# Minibinder variants against sirohydrochlorin cobaltochelatase

The target is sirohydrochlorin cobaltochelatase from Corynebacterium.

Target sequence: MNHAFIALSHGSRHPKAAGGIDKLVARTSDLTGAYGQSAHLEFDTPSLVDATLHLREHGFDRATLLPLLFTNGFHMRYDVPDVLAQAEHASGVELHPAPGLGTGGDILQQLARRLNKDIAQGDNPHVIVYAVGSSNVAANESVVRLAVRLADATGFQTSTLFATPGAGRAGYLWGTKGLQLQASAHPRIHLLPLFVTDGLLLDAANAALPEIMHTTGSYITSSVPLGSHLADVLAPRLIQIQRTLAERSARVPQYT

Starting binder sequence: MTPTERLLQGIGESLETLDEFIREVEDSSDADDRAFYRFLLSLKRELQERYAGFMVQYEEEKRQ

Predicted starting complex, target first:
Amino acid sequence: MNHAFIALSHGSRHPKAAGGIDKLVARTSDLTGAYGQSAHLEFDTPSLVDATLHLREHGFDRATLLPLLFTNGFHMRYDVPDVLAQAEHASGVELHPAPGLGTGGDILQQLARRLNKDIAQGDNPHVIVYAVGSSNVAANESVVRLAVRLADATGFQTSTLFATPGAGRAGYLWGTKGLQLQASAHPRIHLLPLFVTDGLLLDAANAALPEIMHTTGSYITSSVPLGSHLADVLAPRLIQIQRTLAERSARVPQYT
Amino acid sequence: MTPTERLLQGIGESLETLDEFIREVEDSSDADDRAFYRFLLSLKRELQERYAGFMVQYEEEKRQ
Repeated sequence: MNHAFIALSHGSRHPKAAGGIDKLVARTSDLTGAYGQSAHLEFDTPSLVDATLHLREHGFDRATLLPLLFTNGFHMRYDVPDVLAQAEHASGVELHPAPGLGTGGDILQQLARRLNKDIAQGDNPHVIVYAVGSSNVAANESVVRLAVRLADATGFQTSTLFATPGAGRAGYLWGTKGLQLQASAHPRIHLLPLFVTDGLLLDAANAALPEIMHTTGSYITSSVPLGSHLADVLAPRLIQIQRTLAERSARVPQYT
Repeated sequence: MTPTERLLQGIGESLETLDEFIREVEDSSDADDRAFYRFLLSLKRELQERYAGFMVQYEEEKRQ
């Protein structure tokens, strides 16, 4: 059976972001044998409509849609459903939406693995989970809960920091000012980005680190985004979805 | 200004900022503000311990 998927990114003006999405798609394809295509909500090509038309031209009449979004913010709730409907209407391809990346156990495992790789034995930094932030309080709370579970799983102390002002507590501790306050309290910090790829907001945080270290005395290191390692999350999810769809299609109804 | 004096100044300014946030939420009954208040208090305790440590270092440096 010919299987296809589309990985749908938020989109980014950062010059490395699209290439990072393409590497993630390629690795997910290698792990699953499925035909993979990237798409973006904004700022880059192809759009979901164009990616889906491309799949139709290559003989696919259905595909799994994999939103590359960690939280149920505005994009997950409104933009993804809208663009999915547009792409199906324009192409006639049936798009089966999967859940977003989320903040569940498989994401937790990848973040824990990244920390264990990046933090030397004997080092015990305070870990800051750095995320974009949302106007949706529940989305921001899911990141806070992820940081708590990460502490339980790894033994590191954790907190969160949001790159943008947002609803609730994110509006007070965000951006480089929020990082400065946490660095004043913690003499050793490791910044762990909850980002799919490189991004301008992540660049801004990293650019501020020398001045923050100078004024607070905190020693701060950072991880790179998970990037193509997210294929270890996407591939098992895609395999399970494809098996479920194939089994349901192959079943003979017992009722007449 | 010595490195220790710079750190005391920087951390002291962060303490003042932190106290402003605490005052904004300390009387709120909103559940999100209560969680934020507890986080701010834990941050303040860590920050005060660091400040006290640098004060000891500053006093040692003045004795030389």

All structures and binding effects described here come from computation, not measurement.

## Binder helix 1 beside target T216 and S184

The first mutation, L7N, replaces a leucine on binder helix 1 that rests against target T216 and G217. Carrying L7N, the binder is predicted to bind better than the starting design.

N7 keeps the contact with T216. On binder helix 2, R50 gains a hydrogen bond to the backbone of target G217 and stops touching target A185. A target helix gives way to a loop here, and a small polar amide may suit the exposed backbone better than leucine does. The L7N variant becomes the parent sequence.

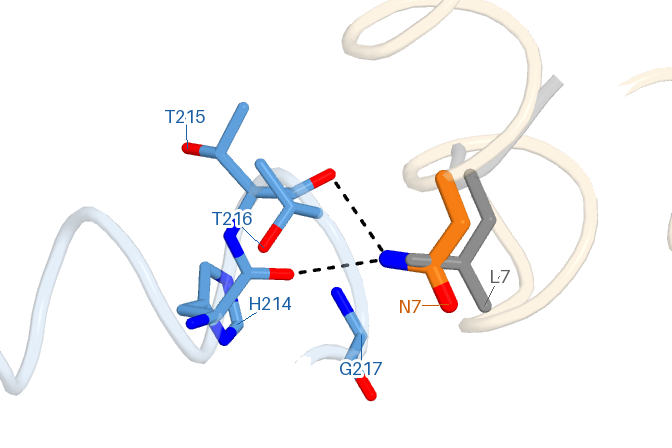
Close-up of L7N, with the old side chain in gray, the new one in orange, and target H214, T215, T216 and G217 in blue. Each close-up shows one of several predicted models, with close polar atoms joined by dashes; the text follows the consensus of the predictions, so the two can differ.

S14Q lengthens a helix 1 side chain that hydrogen bonds to target S184. The model suggests that this leaves affinity far lower than the parent's.

No reliable binding arrangement emerges, so there are no new contacts to inspect. Glutamine can also form hydrogen bonds, but it probably reaches too far for a gap that serine spans neatly. S14 stays.

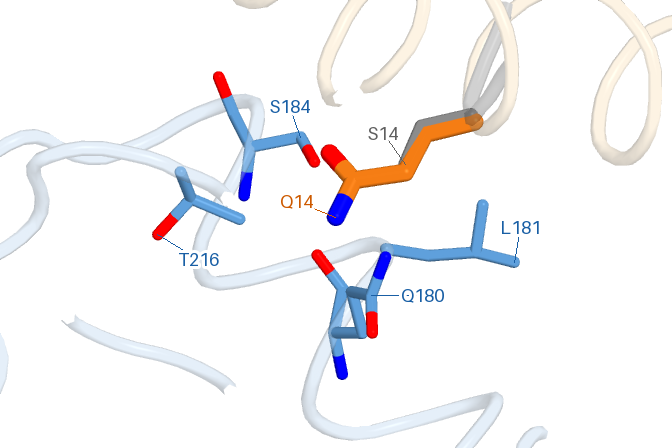
S14Q laid onto the parent's pose, with target Q180, L181, S184 and T216.

## The patch around target L173 and L181

L43Y puts an aromatic ring on binder helix 2, where leucine lies against target L181, Q182 and A185. For this variant, we'd expect much weaker binding than for the parent sequence.

The model cannot place the binder with confidence. The leucine sits directly against a target helix, and a larger, more rigid tyrosine probably cannot fit without pushing the surfaces apart. The parent keeps L43.

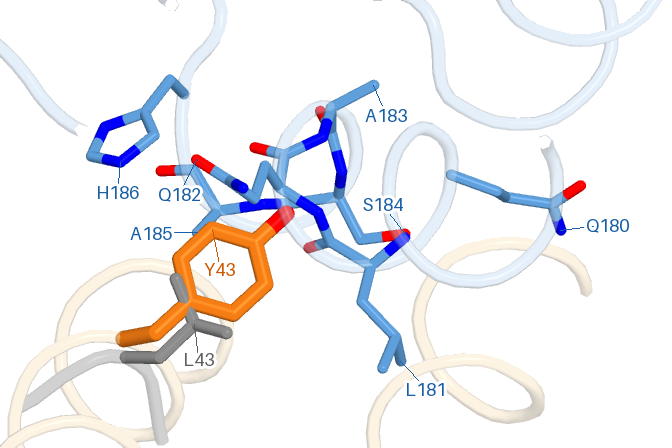
L43Y superimposed on the parent's pose, with target residues Q180 through H186.

F36G removes a helix 2 side chain that covers the target loop at G171, Y172 and L173. The predicted result is a looser binder than the parent.

G36 only grazes target R169. Binder V25 now touches target Y172, and binder D33 hydrogen bonds to the same residue, but these gains apparently do not replace the surface buried by the ring. Glycine may also make the helix less stable at this point. F36 is retained.

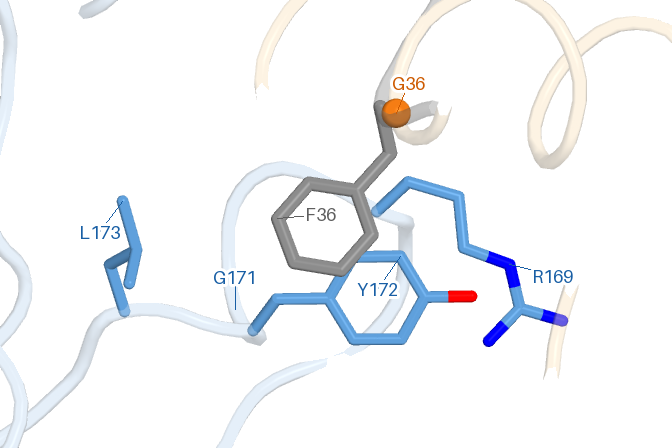
Close-up of F36G with target R169, G171, Y172 and L173.

L18I swaps a helix 1 leucine, in only marginal contact with target L181, for its isomer. In the model, this variant associates with the target less readily than the parent.

I18 makes fuller contact with L181, while binder F21 loses its own contact with that residue. This trade does not clearly explain the result, although isoleucine's branch next to the backbone could disturb local packing. The mutation is dropped.

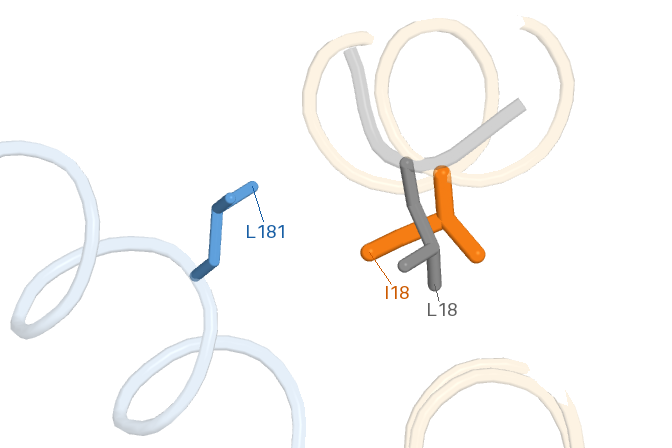
Close-up of L18I with target L181.

## The target helix ends near A185 and T216

F54N exchanges a helix 2 phenylalanine, which just brushes target T216, for a small polar residue. With this mutation, the binder is expected to bind far less strongly than the parent.

The prediction settles on no dependable complex, and the loss of so light a contact hardly accounts for that. The ring may instead support the packing between the binder's own helices, or shield nearby hydrogen bonds from water. F54 stays.

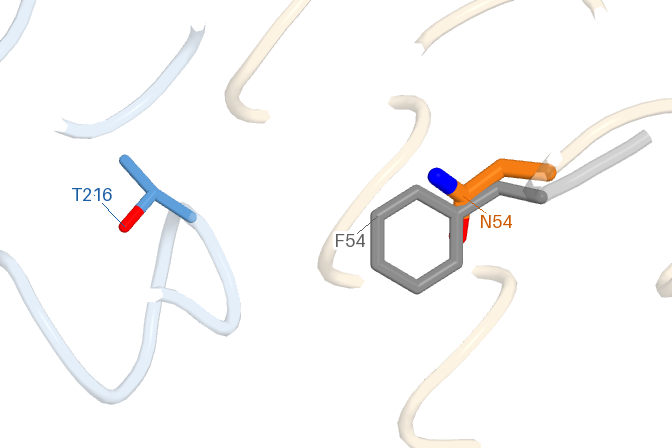
Close-up of F54N with target T216.

R50Q alters a helix 2 arginine that hydrogen bonds to the backbone of target A183, S184, T216 and G217 and leans on H186 and P187. Carrying R50Q, the binder is severely impaired in predicted binding relative to the parent sequence.

Its position on the target becomes uncertain. Helices leave backbone carbonyls unpaired at their C-terminal ends, and arginine's positive guanidinium group appears to bridge two such ends here. Glutamine is shorter and neutral, so it probably cannot do the same. The variant is set aside.

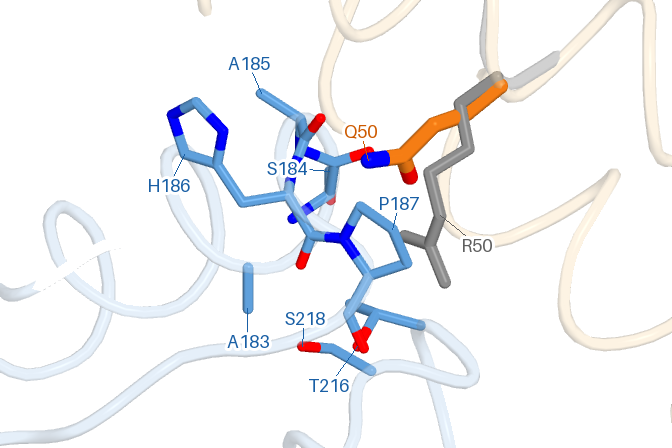
R50Q laid onto the parent's pose, with target A183 through P187, T216 and S218.

R50L tries a purely hydrophobic side chain in place of the same arginine, with its backbone hydrogen bonds and its contact with target H186 and P187. The model suggests that affinity ends up far below the parent's.

No trustworthy bound structure results. Leucine could mimic part of arginine's aliphatic stem, but its side chain donates no hydrogen bonds and would likely leave the target's carbonyls covered without partners. The parent is unchanged.

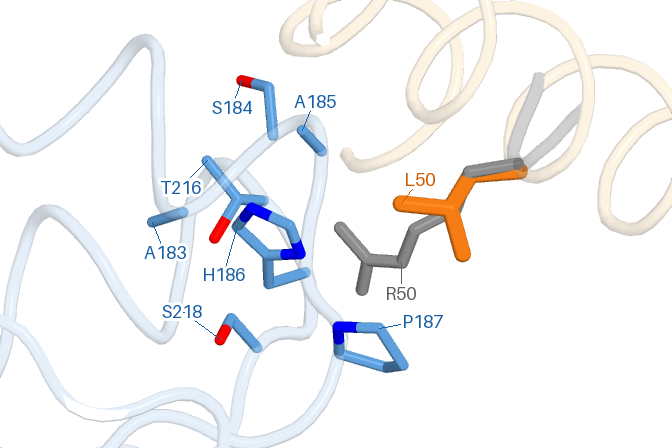
R50L superimposed on the parent's pose, with target A183 through P187, T216 and S218.

N7V returns to helix 1, where the parent's asparagine touches target T216. For the N7V variant, we'd expect binding to be much weaker than the parent's.

The model finds no convincing way to dock it. Both valine and the original leucine rank below asparagine, which suggests that this spot prefers a polar group. Valine also branches close to the backbone, which may add an awkward fit. N7 is kept.

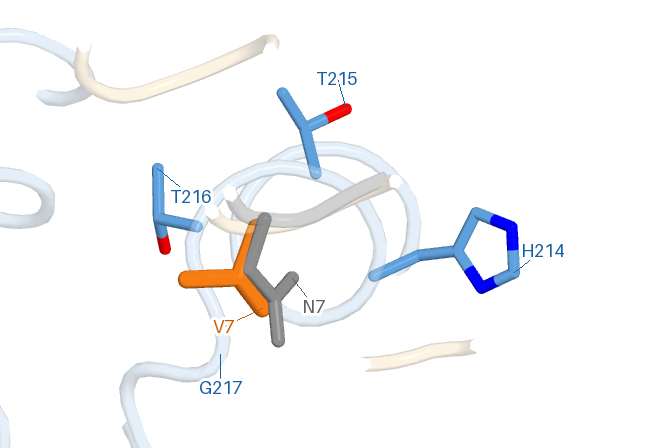
N7V laid onto the parent's pose, with target H214, T215, T216 and G217.

R50Y substitutes tyrosine for the binder arginine that links the target backbone around S184 and T216. The computed outcome is a far looser binder than the parent.

The binding mode is unresolved. Tyrosine is long and has a hydroxyl, but its stiff, uncharged ring is unlikely to reproduce arginine's fan of hydrogen bond donors. The mutation is not carried forward.

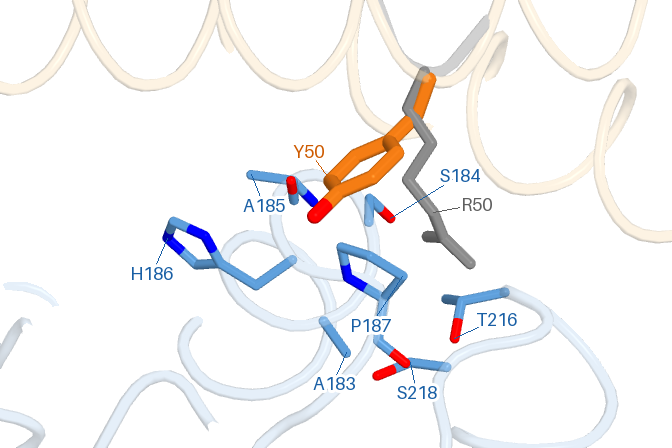
R50Y overlaid on the parent's pose, with target A183 through P187, T216 and S218.

R50K keeps the positive charge at that position while changing the group offered to the backbone of target A183, S184, T216 and G217. This variant is modelled as associating much less readily than the parent.

Again, the binder has no well-defined placement. Charge alone seems insufficient: taken with glutamine, leucine and tyrosine, lysine points to a need for arginine's reach and its flat guanidinium group. R50 remains.

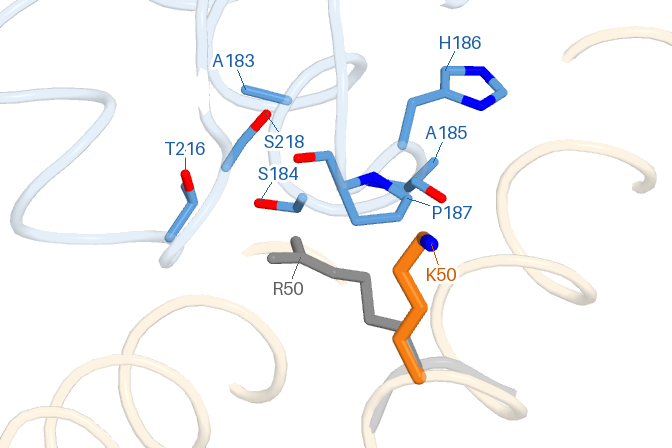
R50K laid onto the parent's pose, with target A183 through P187, T216 and S218.

L47K introduces a charge on binder helix 2, where leucine sits against target S184 and A185. Mutated this way, the binder is predicted to bind far less strongly than the parent sequence.

The modelled complex is too uncertain to read contacts from. A plausible cause is that lysine brings a long, charged side chain into a close-fitting spot, where it would shed water without finding an acidic partner. L47K is discarded.

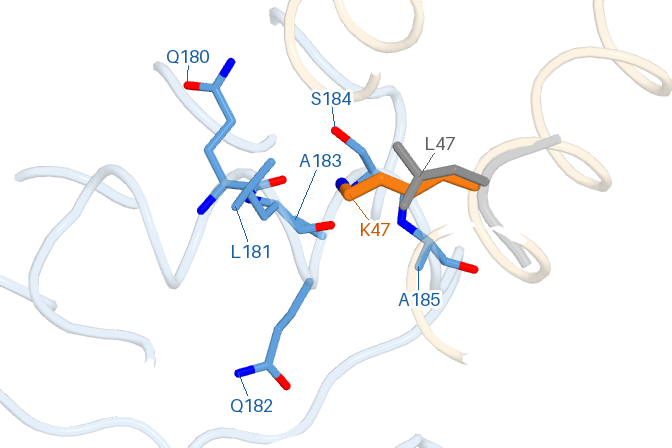
L47K superimposed on the parent's pose, with target residues Q180 through A185.

R6L replaces a helix 1 arginine that lies along target H214 and hydrogen bonds to both its backbone and its side chain. Carrying R6L, the binder shows much poorer computed binding than the parent.

L6 touches target H214 and T215, but the hydrogen bonds are gone. Binder N7, T17 and L43 also lose contact with target T216, L181 and Q182, respectively, while binder L18 picks up target L181 and binder R50 picks up target A185. Such scattered changes suggest that R6 helps set the position of the whole binder. R6 stays.

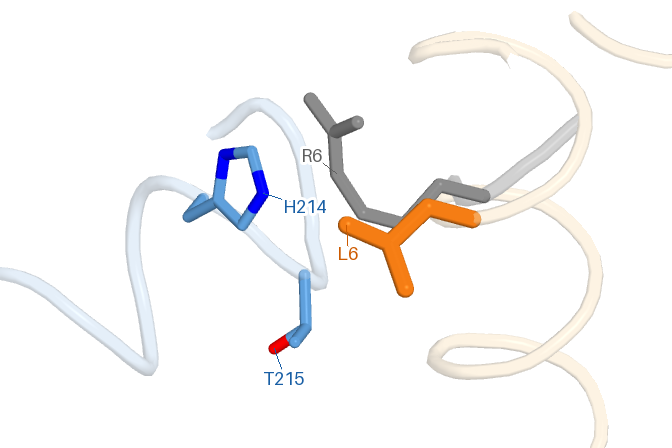
Close-up of R6L with target H214 and T215.

## Binder helix 2 over target S184 and A185

E46G removes a binder glutamate that rests on target A185 and H186. The model suggests that this leaves affinity higher than the parent's.

G46 makes only glancing contact with target S184 and A185, and binder R50 regains its contact with A185. Removing the glutamate may let helix 2 settle more comfortably, or take an unfavorable negative charge away from the carbonyls at the end of the target helix. This variant cannot separate size from charge. L7N/E46G becomes the parent sequence.

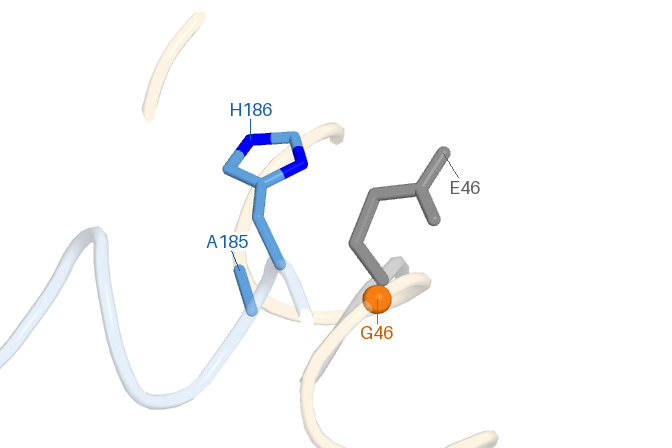
Close-up of E46G with target A185 and H186.

L47A trims the neighboring binder leucine, which contacts target S184 and A185, to a methyl group. For this variant, we'd expect much stronger binding than for the L7N/E46G parent.

A47 touches only S184, and binder F21 loses its contact with target L181, so the contacts alone do not explain the gain. Alanine favors helix formation and may allow a closer approach to the target. A tight space would also fit the result for lysine, although that was tested before E46G. L47A is kept.

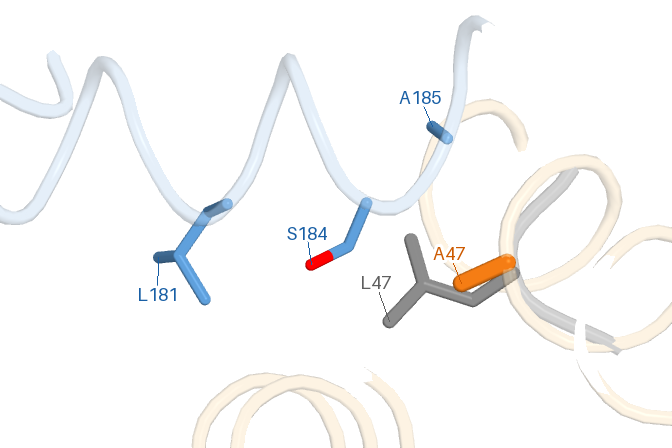
Close-up of L47A with target L181, S184 and A185.

## The whole interface

The best design overall is L7N/E46G/L47A. It is predicted to bind far better than the starting design, and its interface is modelled with confidence.

Final binder sequence: MTPTERNLQGIGESLETLDEFIREVEDSSDADDRAFYRFLLSLKRGAQERYAGFMVQYEEEKRQ

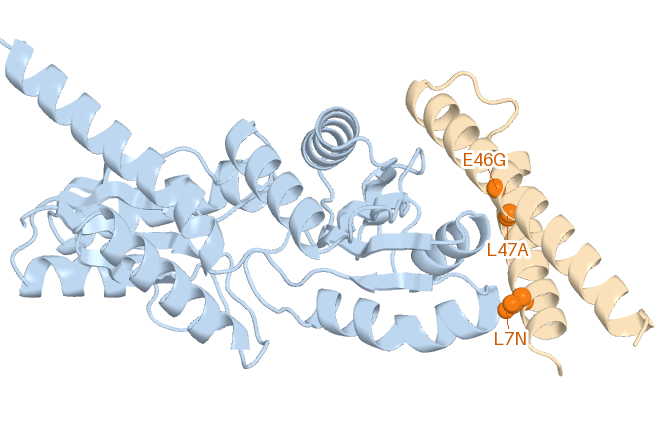
The final complex, with the target in pale blue, the binder in pale orange and the side chains changed by L7N/E46G/L47A as orange spheres.

The predictions favor a binder that offers hydrogen bonds to the ends of the target's helices. Binder position 50 needs arginine to reach the backbone of target A183, S184, T216 and G217, and even lysine is a poor substitute. On helix 1, the preferred residues are arginine at 6 for target H214, asparagine at 7 beside target T216, and a short serine at 14 for target S184. In the final model, N7 also hydrogen bonds to the backbone of target G217.

Next to these polar anchors, the predictions favor hydrophobic side chains of particular shapes: phenylalanine at binder position 36 over the target loop from R169 to L173, leucine at 43 against target Q182 and A185, and leucine at 18 near target L181. Binder F54 is worth keeping despite its minimal contact with the target. At positions 46 and 47, where helix 2 passes target S184 and A185, glycine and alanine do best among the residues tried.

The changes to avoid, according to the model, are longer or bulkier side chains at binder positions 14 and 43, lysine at 47, beta-branched residues at 7 and 18, and the loss of the arginines at 6 and 50 or the rings at 36 and 54.